# Designing a nanobody against chitooligosaccharide deacetylase

The target was a chitooligosaccharide deacetylase from Pseudomonadota: MPDRRRWKPSPLIRGSMALHAAAALGAVAAPAGWPWALAAVVGNHALLGAVGLWPRSGLLGPNLTRLPAANAGLGQVGLCFDDGPDPAVTPAVLDLLDATGAKASFFCIGDRAALHPGIVRDIVRRGHGVENHTRRHPKSFATFGPSAIRREVGEAQRLLHDLTGRPPRFFKAPAGLRNPLLEPVLAEMGLRLTTWTRRGYDTVWRDPARVTRRLTRGLAAGDLLMLHDGSAARAASGRAVALEVLPVLLDQLSTRGLTAVSLDGVPNA

The starting binder was a 113-residue nanobody: DVQLQASGGGSVQAGGSLRLSCVASQNNPFGPLSGWYRQVPGSQRERVALIILEYISYAGSVEGRFTISRDNAKNSIYLQMNNLKPEDSAVYYCRAQHGRIYWGQGTQVTVSS

Backbone model:
Amino acid sequence: MPDRRRWKPSPLIRGSMALHAAAALGAVAAPAGWPWALAAVVGNHALLGAVGLWPRSGLLGPNLTRLPAANAGLGQVGLCFDDGPDPAVTPAVLDLLDATGAKASFFCIGDRAALHPGIVRDIVRRGHGVENHTRRHPKSFATFGPSAIRREVGEAQRLLHDLTGRPPRFFKAPAGLRNPLLEPVLAEMGLRLTTWTRRGYDTVWRDPARVTRRLTRGLAAGDLLMLHDGSAARAASGRAVALEVLPVLLDQLSTRGLTAVSLDGVPNA
Amino acid sequence: DVQLQASGGGSVQAGGSLRLSCVASQNNPFGPLSGWYRQVPGSQRERVALIILEYISYAGSVEGRFTISRDNAKNSIYLQMNNLKPEDSAVYYCRAQHGRIYWGQGTQVTVSS
Repeated sequence: MPDRRRWKPSPLIRGSMALHAAAALGAVAAPAGWPWALAAVVGNHALLGAVGLWPRSGLLGPNLTRLPAANAGLGQVGLCFDDGPDPAVTPAVLDLLDATGAKASFFCIGDRAALHPGIVRDIVRRGHGVENHTRRHPKSFATFGPSAIRREVGEAQRLLHDLTGRPPRFFKAPAGLRNPLLEPVLAEMGLRLTTWTRRGYDTVWRDPARVTRRLTRGLAAGDLLMLHDGSAARAASGRAVALEVLPVLLDQLSTRGLTAVSLDGVPNA
Repeated sequence: DVQLQASGGGSVQAGGSLRLSCVASQNNPFGPLSGWYRQVPGSQRERVALIILEYISYAGSVEGRFTISRDNAKNSIYLQMNNLKPEDSAVYYCRAQHGRIYWGQGTQVTVSS
């Protein structure tokens, strides 16, 4: 279990709290103005919802979108694979990483990890990271209240810790979408919210060249890149498109003197 | 310690063919990663063809015209270049990875219009 950390509300959350207090006091002090108090609260909830639908935003709390400056100074690029394990894809990804000396972090869905515990252990044994991507990958995750969030994140956390012998340190929300209630739960569990610098869209795009261009446009040290070893679209070859992208991506990293790493070397917050 | 020797370059008219060869030092076959790259003066070295494990990848500009192959018994990789164009003129380098990355010395390919 990572050590829990103290939740520190972001400036947007603190301002939202102040707004609610002011609206409540205003409705008591001047009851005829209640429609303005309601409009302020509704508008604020709409704003918070919209920010939660912006995956790379830091307005709801800390959000790892790039590697820290120290890792970037070493010429490192973070490489993530989401939605696995998948027995048709994940072992081949591991073989490609081994072939090149690259490391990555795998954000596993708890239910899929439970079906393929040997693959999850193999990820760790080969020196990669295993991280939390919810128990069930619910599409409606951004609408969950605190108890539902704790259940989804906590069940995956316990399962992945049991399978690997170490607790996940990082968490990705389904599609990167969340609400303001997520960060307090992550703080409680010692997890860091993670998204990306660039994602490949390899769950929908079937052309490996298009995915590769998306990932490598502006490629620089400190980038955090995302592909999928689960739920990937199929290229014309019939293979998961990520398997046709990864060799080219690893080559581009190598020829530019960049090193693909997992998040294991990222300091705790 | 791996040494790579590239050969087979030369001059050819547009539309012609060449076959490049790269031989690795003994006991060091082209392992899980090998490939061909090219460089024109003043530009960065670019991928032409790559083998990683069972996966083969070509640059879009050469796909359908170039074919990479590997013969482990001869510790060699090859690049068959068909329908050559003047823009294919470059120094071609082979690459192998055996713990570390190794590069061949390069072989010049010149395609005249």

All structures and binding effects here were computed rather than measured, and may be mistaken. Numbering is sequential along each chain, not by an antibody scheme.

The site lay mainly on two helical stretches of the target, around L96 and D251. The binder's CDR2 covered the target's L96 and P247, while its framework Y37 and CDR3 R95 made polar contacts with the target's D251.

## Step 1: S57T and R95H

With S57T and R95H introduced, the predicted affinity for the target fell sharply. The binder's R95 had formed a salt bridge with the target's D251 and a hydrogen bond to S254, whereas CDR2's S57 only grazed the target's V248. Histidine is shorter than arginine and mostly neutral, but no reliable pose emerged to show which substitution mattered.

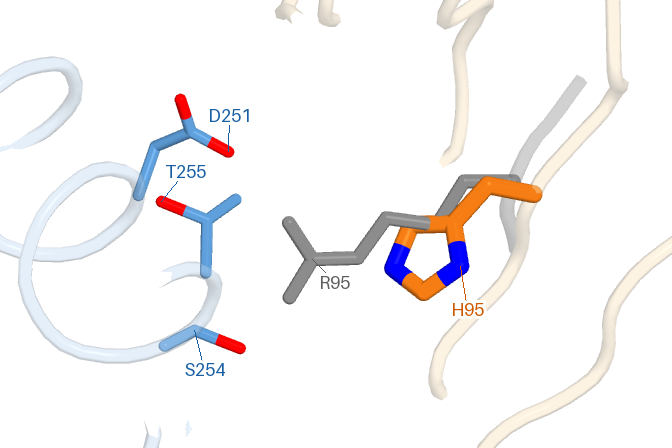
R95H beside the target's D251, S254 and T255, with the old side chain gray, the new one orange and target residues blue. Throughout, dashed lines are the polar contacts of just the one model drawn; a bond that most other predictions lack is treated as absent in the text.

## Step 2: L50P and R95W

The L50P/R95W variant was predicted to be a much worse binder than the running best. CDR2's L50 had rested against the target's D251, R95's salt-bridge partner. Proline can distort a strand and tryptophan is bulky, so either might explain why the variant could not be placed confidently.

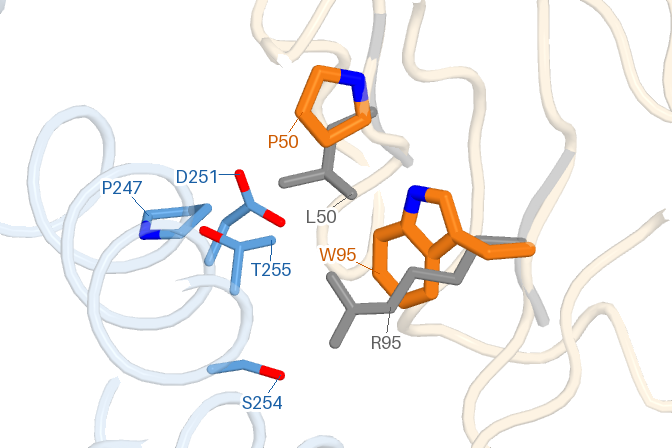
L50P and R95W laid onto the earlier pose, near the target's P247, D251, S254 and T255.

## Step 3: P32D and I101V

With P32D and I101V, the modelled complex seemed more loosely bound. CDR1's P32 had leaned on the target's A99, and CDR3's I101 had brushed the target's S254. Aspartate may have been unwelcome beside an acidic helix, though the uncertain pose left this unconfirmed.

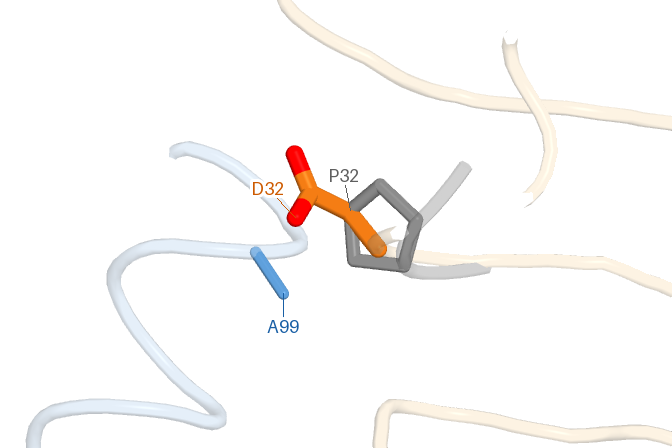
P32D beside the target's A99.

## Step 4: E54M and R95M

With E54M and R95M introduced, the computed affinity dropped steeply. CDR2's E54 had lain just within reach of the target's R239. Both substitutions removed a binder charge facing an opposite one on the target, but without a trustworthy pose neither could be singled out.

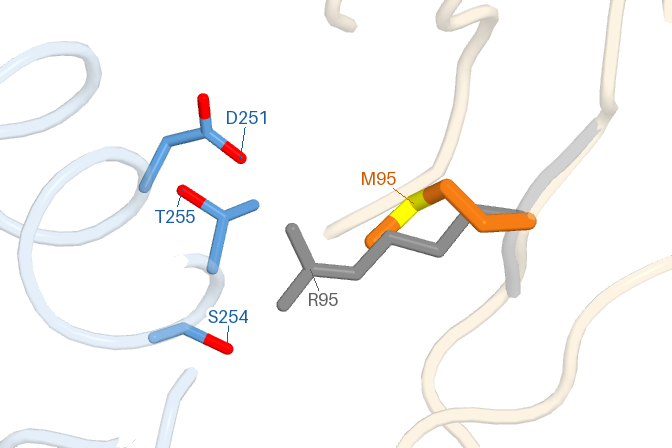
R95M laid onto the earlier pose, near the target's D251, S254 and T255.

## Step 5: I52T and L53N

The I52T/L53N variant was expected to bind far worse than the running best. In CDR2, I52 had covered the target's L96 and P247, and L53 the target's D95, L96 and A99. No dependable pose remained, plausibly because two polar side chains now faced a largely hydrophobic patch.

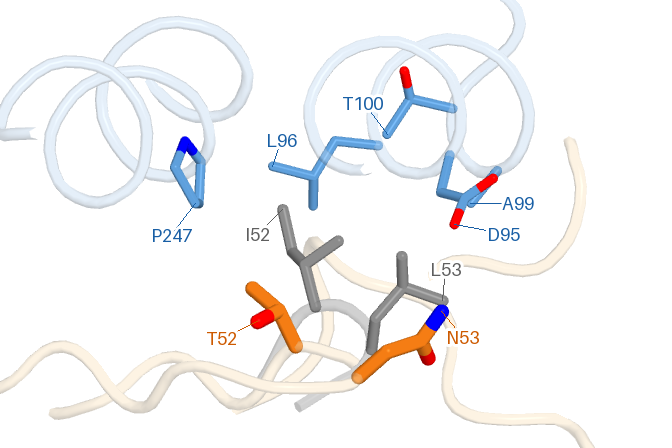
I52T and L53N near the target's D95, L96, A99, T100 and P247.

## Step 6: I52V and I101V

With I52V and I101V, the modelled complex seemed more tightly bound. The binder's V52 kept both contacts, with the target's L96 and P247, while its V101 made no consistent contact. The binder's Y55 additionally reached the target's L243. Valine is hydrophobic but smaller than isoleucine, and may have let CDR2 settle closer, although neither substitution was tested alone. Both were carried forward.

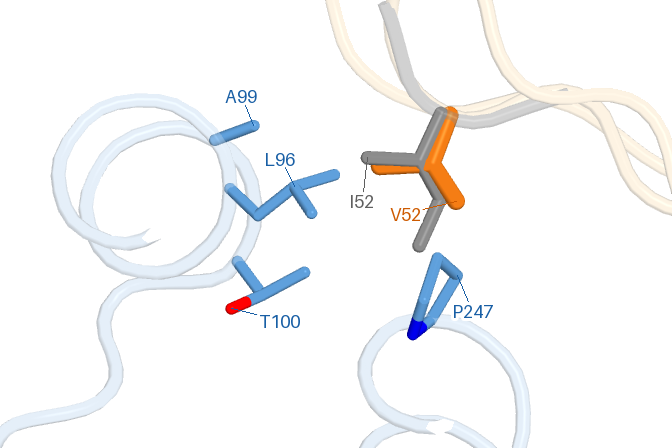
I52V near the target's L96, A99, T100 and P247.

## Step 7: Y55F and R95F

With Y55F and R95F introduced, the predicted affinity fell far below that of the running best. CDR2's Y55 had lain against the target's L96, R239, L243 and P247. Phenylalanine kept its ring, but the binder's R95 salt bridge was removed too, so the unresolved pose said little about the tyrosine hydroxyl.

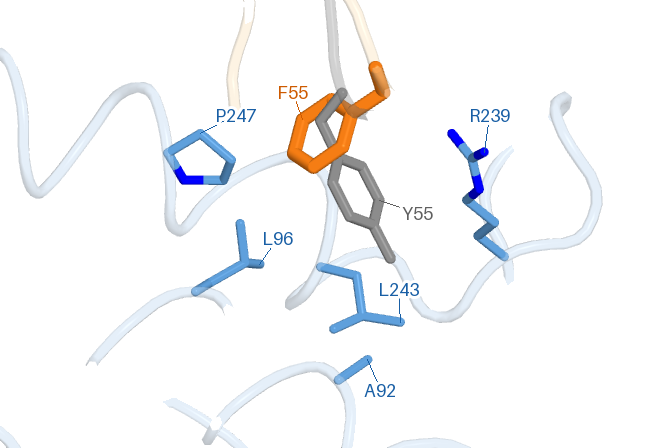
Y55F laid onto the earlier pose, among the target's A92, L96, R239, L243 and P247.

## Step 8: Y55Q and R95G

The Y55Q/R95G variant was computed to be a much poorer binder than the running best, and had no credible pose. Glutamine lacked the flat surface that Y55 had offered the target's L96 and L243. Glycine removed the side chain facing the target's D251 and may have loosened the binder's backbone.

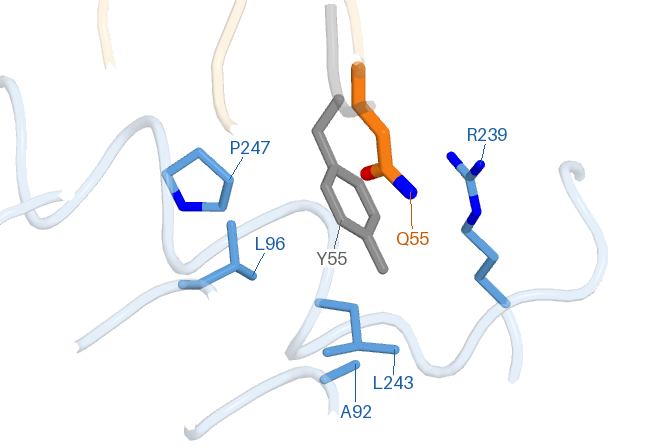
Y55Q laid onto the earlier pose, among the target's A92, L96, R239, L243 and P247.

## Step 9: L50I and Y55D

With L50I and Y55D, the predicted complex seemed far more loosely bound. Isoleucine was a modest change of shape beside the target's D251. Aspartate seemed the likelier cause, since it put a charge where a ring had covered the target's leucines, but the pose was too doubtful to tell.

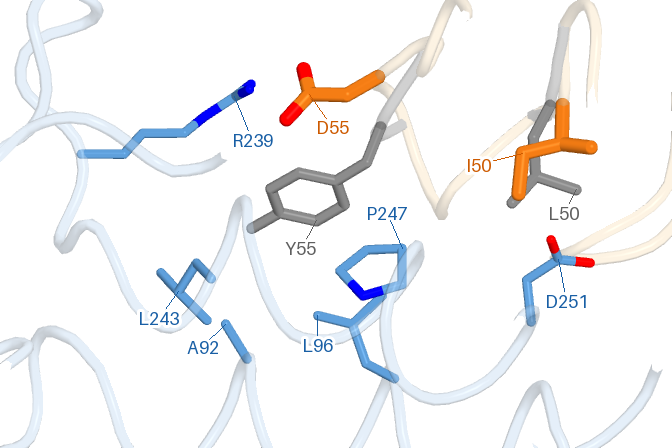
L50I and Y55D laid onto the earlier pose, near the target's A92, L96, R239, L243, P247 and D251.

## Step 10: F30E and R95S

With F30E and R95S introduced, the predicted affinity rose. CDR1 position 30 made no lasting contact before or after, and the binder's S95 gave up both arginine bonds, to the target's D251 and S254. The salt bridge was therefore dispensable in this model.

The interface also shifted. The binder's Y37 gained contact with the target's T255, its L50 reached V248, and its G99 formed a backbone-to-backbone hydrogen bond with the target's T100. The binder lost its P32 packing with A99, its Y37 packing with D251, and its Q97 hydrogen bond to the target's T100 backbone.

A small serine may have made room for this shift. Size alone could not explain it, because the glycine variant had fared badly, and every substitution at position 95 had come with a different partner. Both substitutions entered the running best.

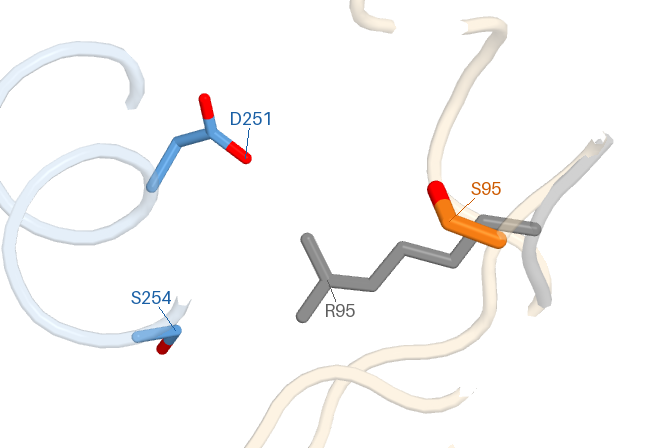
R95S beside the target's D251 and S254.

## Step 11: E54K and Y55S

The E54K/Y55S variant was predicted to bind much worse than the running best. By now the binder's E54 formed a salt bridge with the target's R239, which lysine, sharing arginine's charge, did not maintain. The binder's S55 only skimmed the target's L96, R239 and L243, which tyrosine had covered, along with P247. Both losses probably contributed.

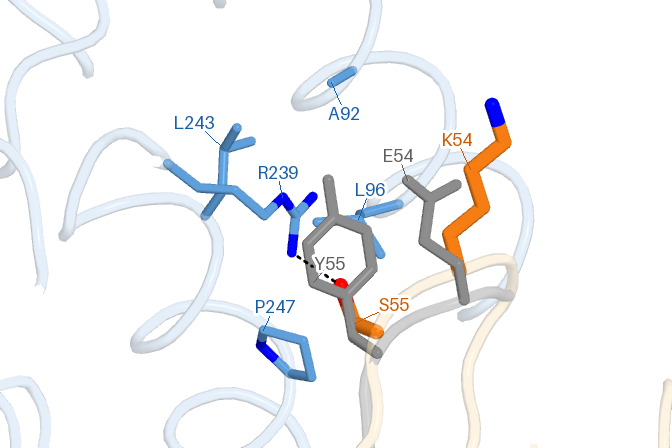
E54K and Y55S near the target's A92, L96, R239, L243 and P247.

## Step 12: Y55L and R100M

With Y55L and R100M, the modelled complex seemed much more loosely bound. The binder's L55 still met the target's L96 and R239 but traded L243 for P247. CDR3 position 100 only grazed the target's S254 either way. The contacts hardly explained so large a loss; tyrosine's shape or arginine's charge near an acidic surface may have mattered.

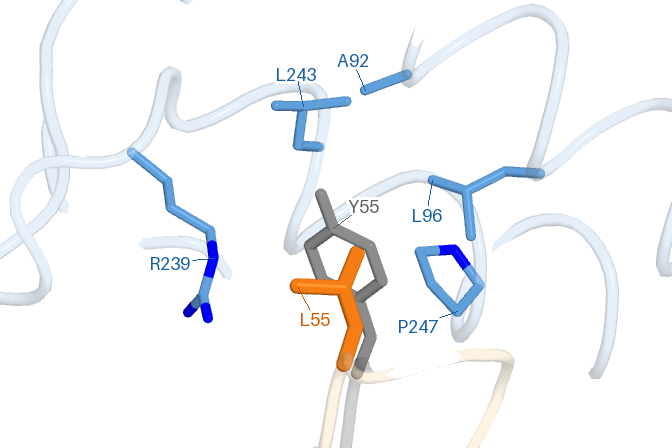
Y55L among the target's A92, L96, R239, L243 and P247.

## Step 13: L53N and R100I

With L53N and R100I introduced, the computed affinity fell heavily, and no convincing pose was found. As in step 5, asparagine replaced a leucine lying against the target's D95, L96 and A99, again suggesting a need for hydrophobic cover. The loss of the binder's R100, shared with step 12, was another possible cause.

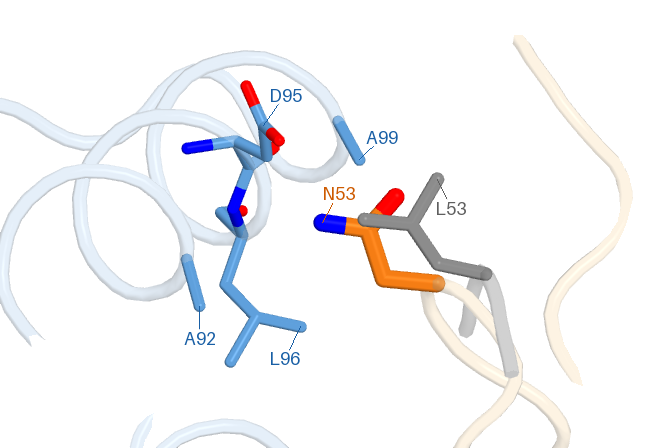
L53N laid onto the earlier pose, near the target's A92, D95, L96 and A99.

## Step 14: P32W and L33M

The P32W/L33M variant was predicted to be a better binder than the running best. In CDR1, W32 only brushed the target's A99, as proline had by then. L33 had made no persistent contact, whereas M33 nestled against the target's T100, P247, L250 and D251. The binder's Y37 regained packing with D251, its Q97 hydrogen-bonded to D251, and its H98 bonded to the target's D98 backbone.

The longer, flexible methionine probably filled space between the two helices, though tryptophan may have helped shape the loop. Both substitutions were kept.

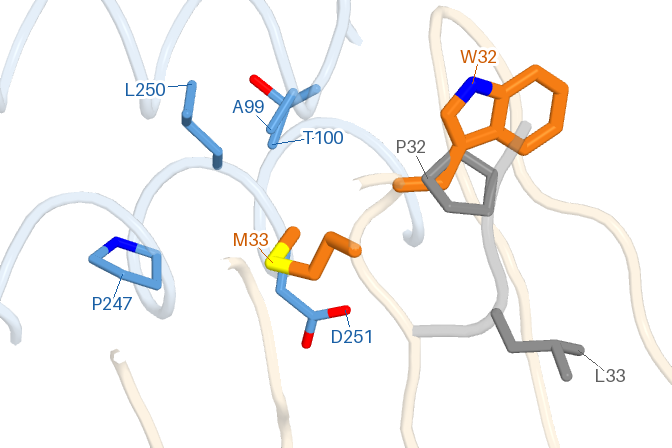
P32W and L33M with the old binder laid onto the new pose, near the target's A99, T100, P247, L250 and D251.

## The resulting design

The best design overall came from step 14: DVQLQASGGGSVQAGGSLRLSCVASQNNPEGWMSGWYRQVPGSQRERVALIVLEYISYAGSVEGRFTISRDNAKNSIYLQMNNLKPEDSAVYYCSAQHGRVYWGQGTQVTVSS

It carried F30E, P32W, L33M, I52V, R95S and I101V, had a confidently modelled interface, and was predicted to bind far better than the start.

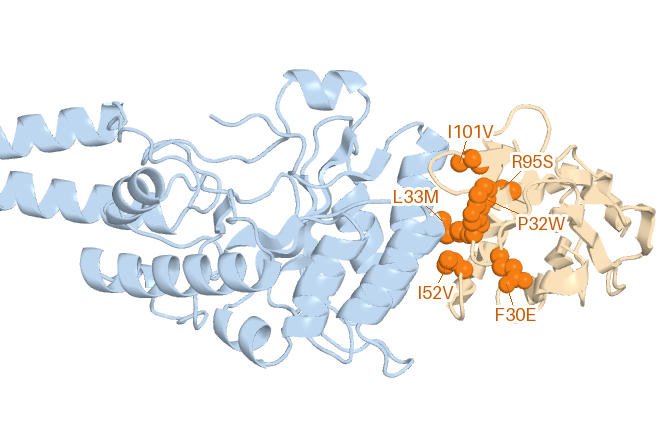
The whole final complex, with the target pale blue, the binder pale orange and side chains differing from the start as orange spheres.

## What this target wants

The predictions favored hydrophobic cover of the target's L96, L243 and P247, supplied by the binder's V52, L53 and Y55, with a flexible M33 reaching between the helices. They favored neutral hydrogen-bonding partners, the binder's Y37 and Q97, at the target's D251, with a small serine at binder position 95. The binder's H98 and G99 bonded to the target's backbone at D98 and T100, while its R47, L50, V101 and W103 together covered the target's V248, S254 and T255.

The predictions disfavored variants with polar residues at binder positions 52 and 53, a bulky replacement at 95, or any tested replacement of Y55, E54 or R100. Because substitutions always came in pairs, these cautions were firmer for the combinations than for any single residue.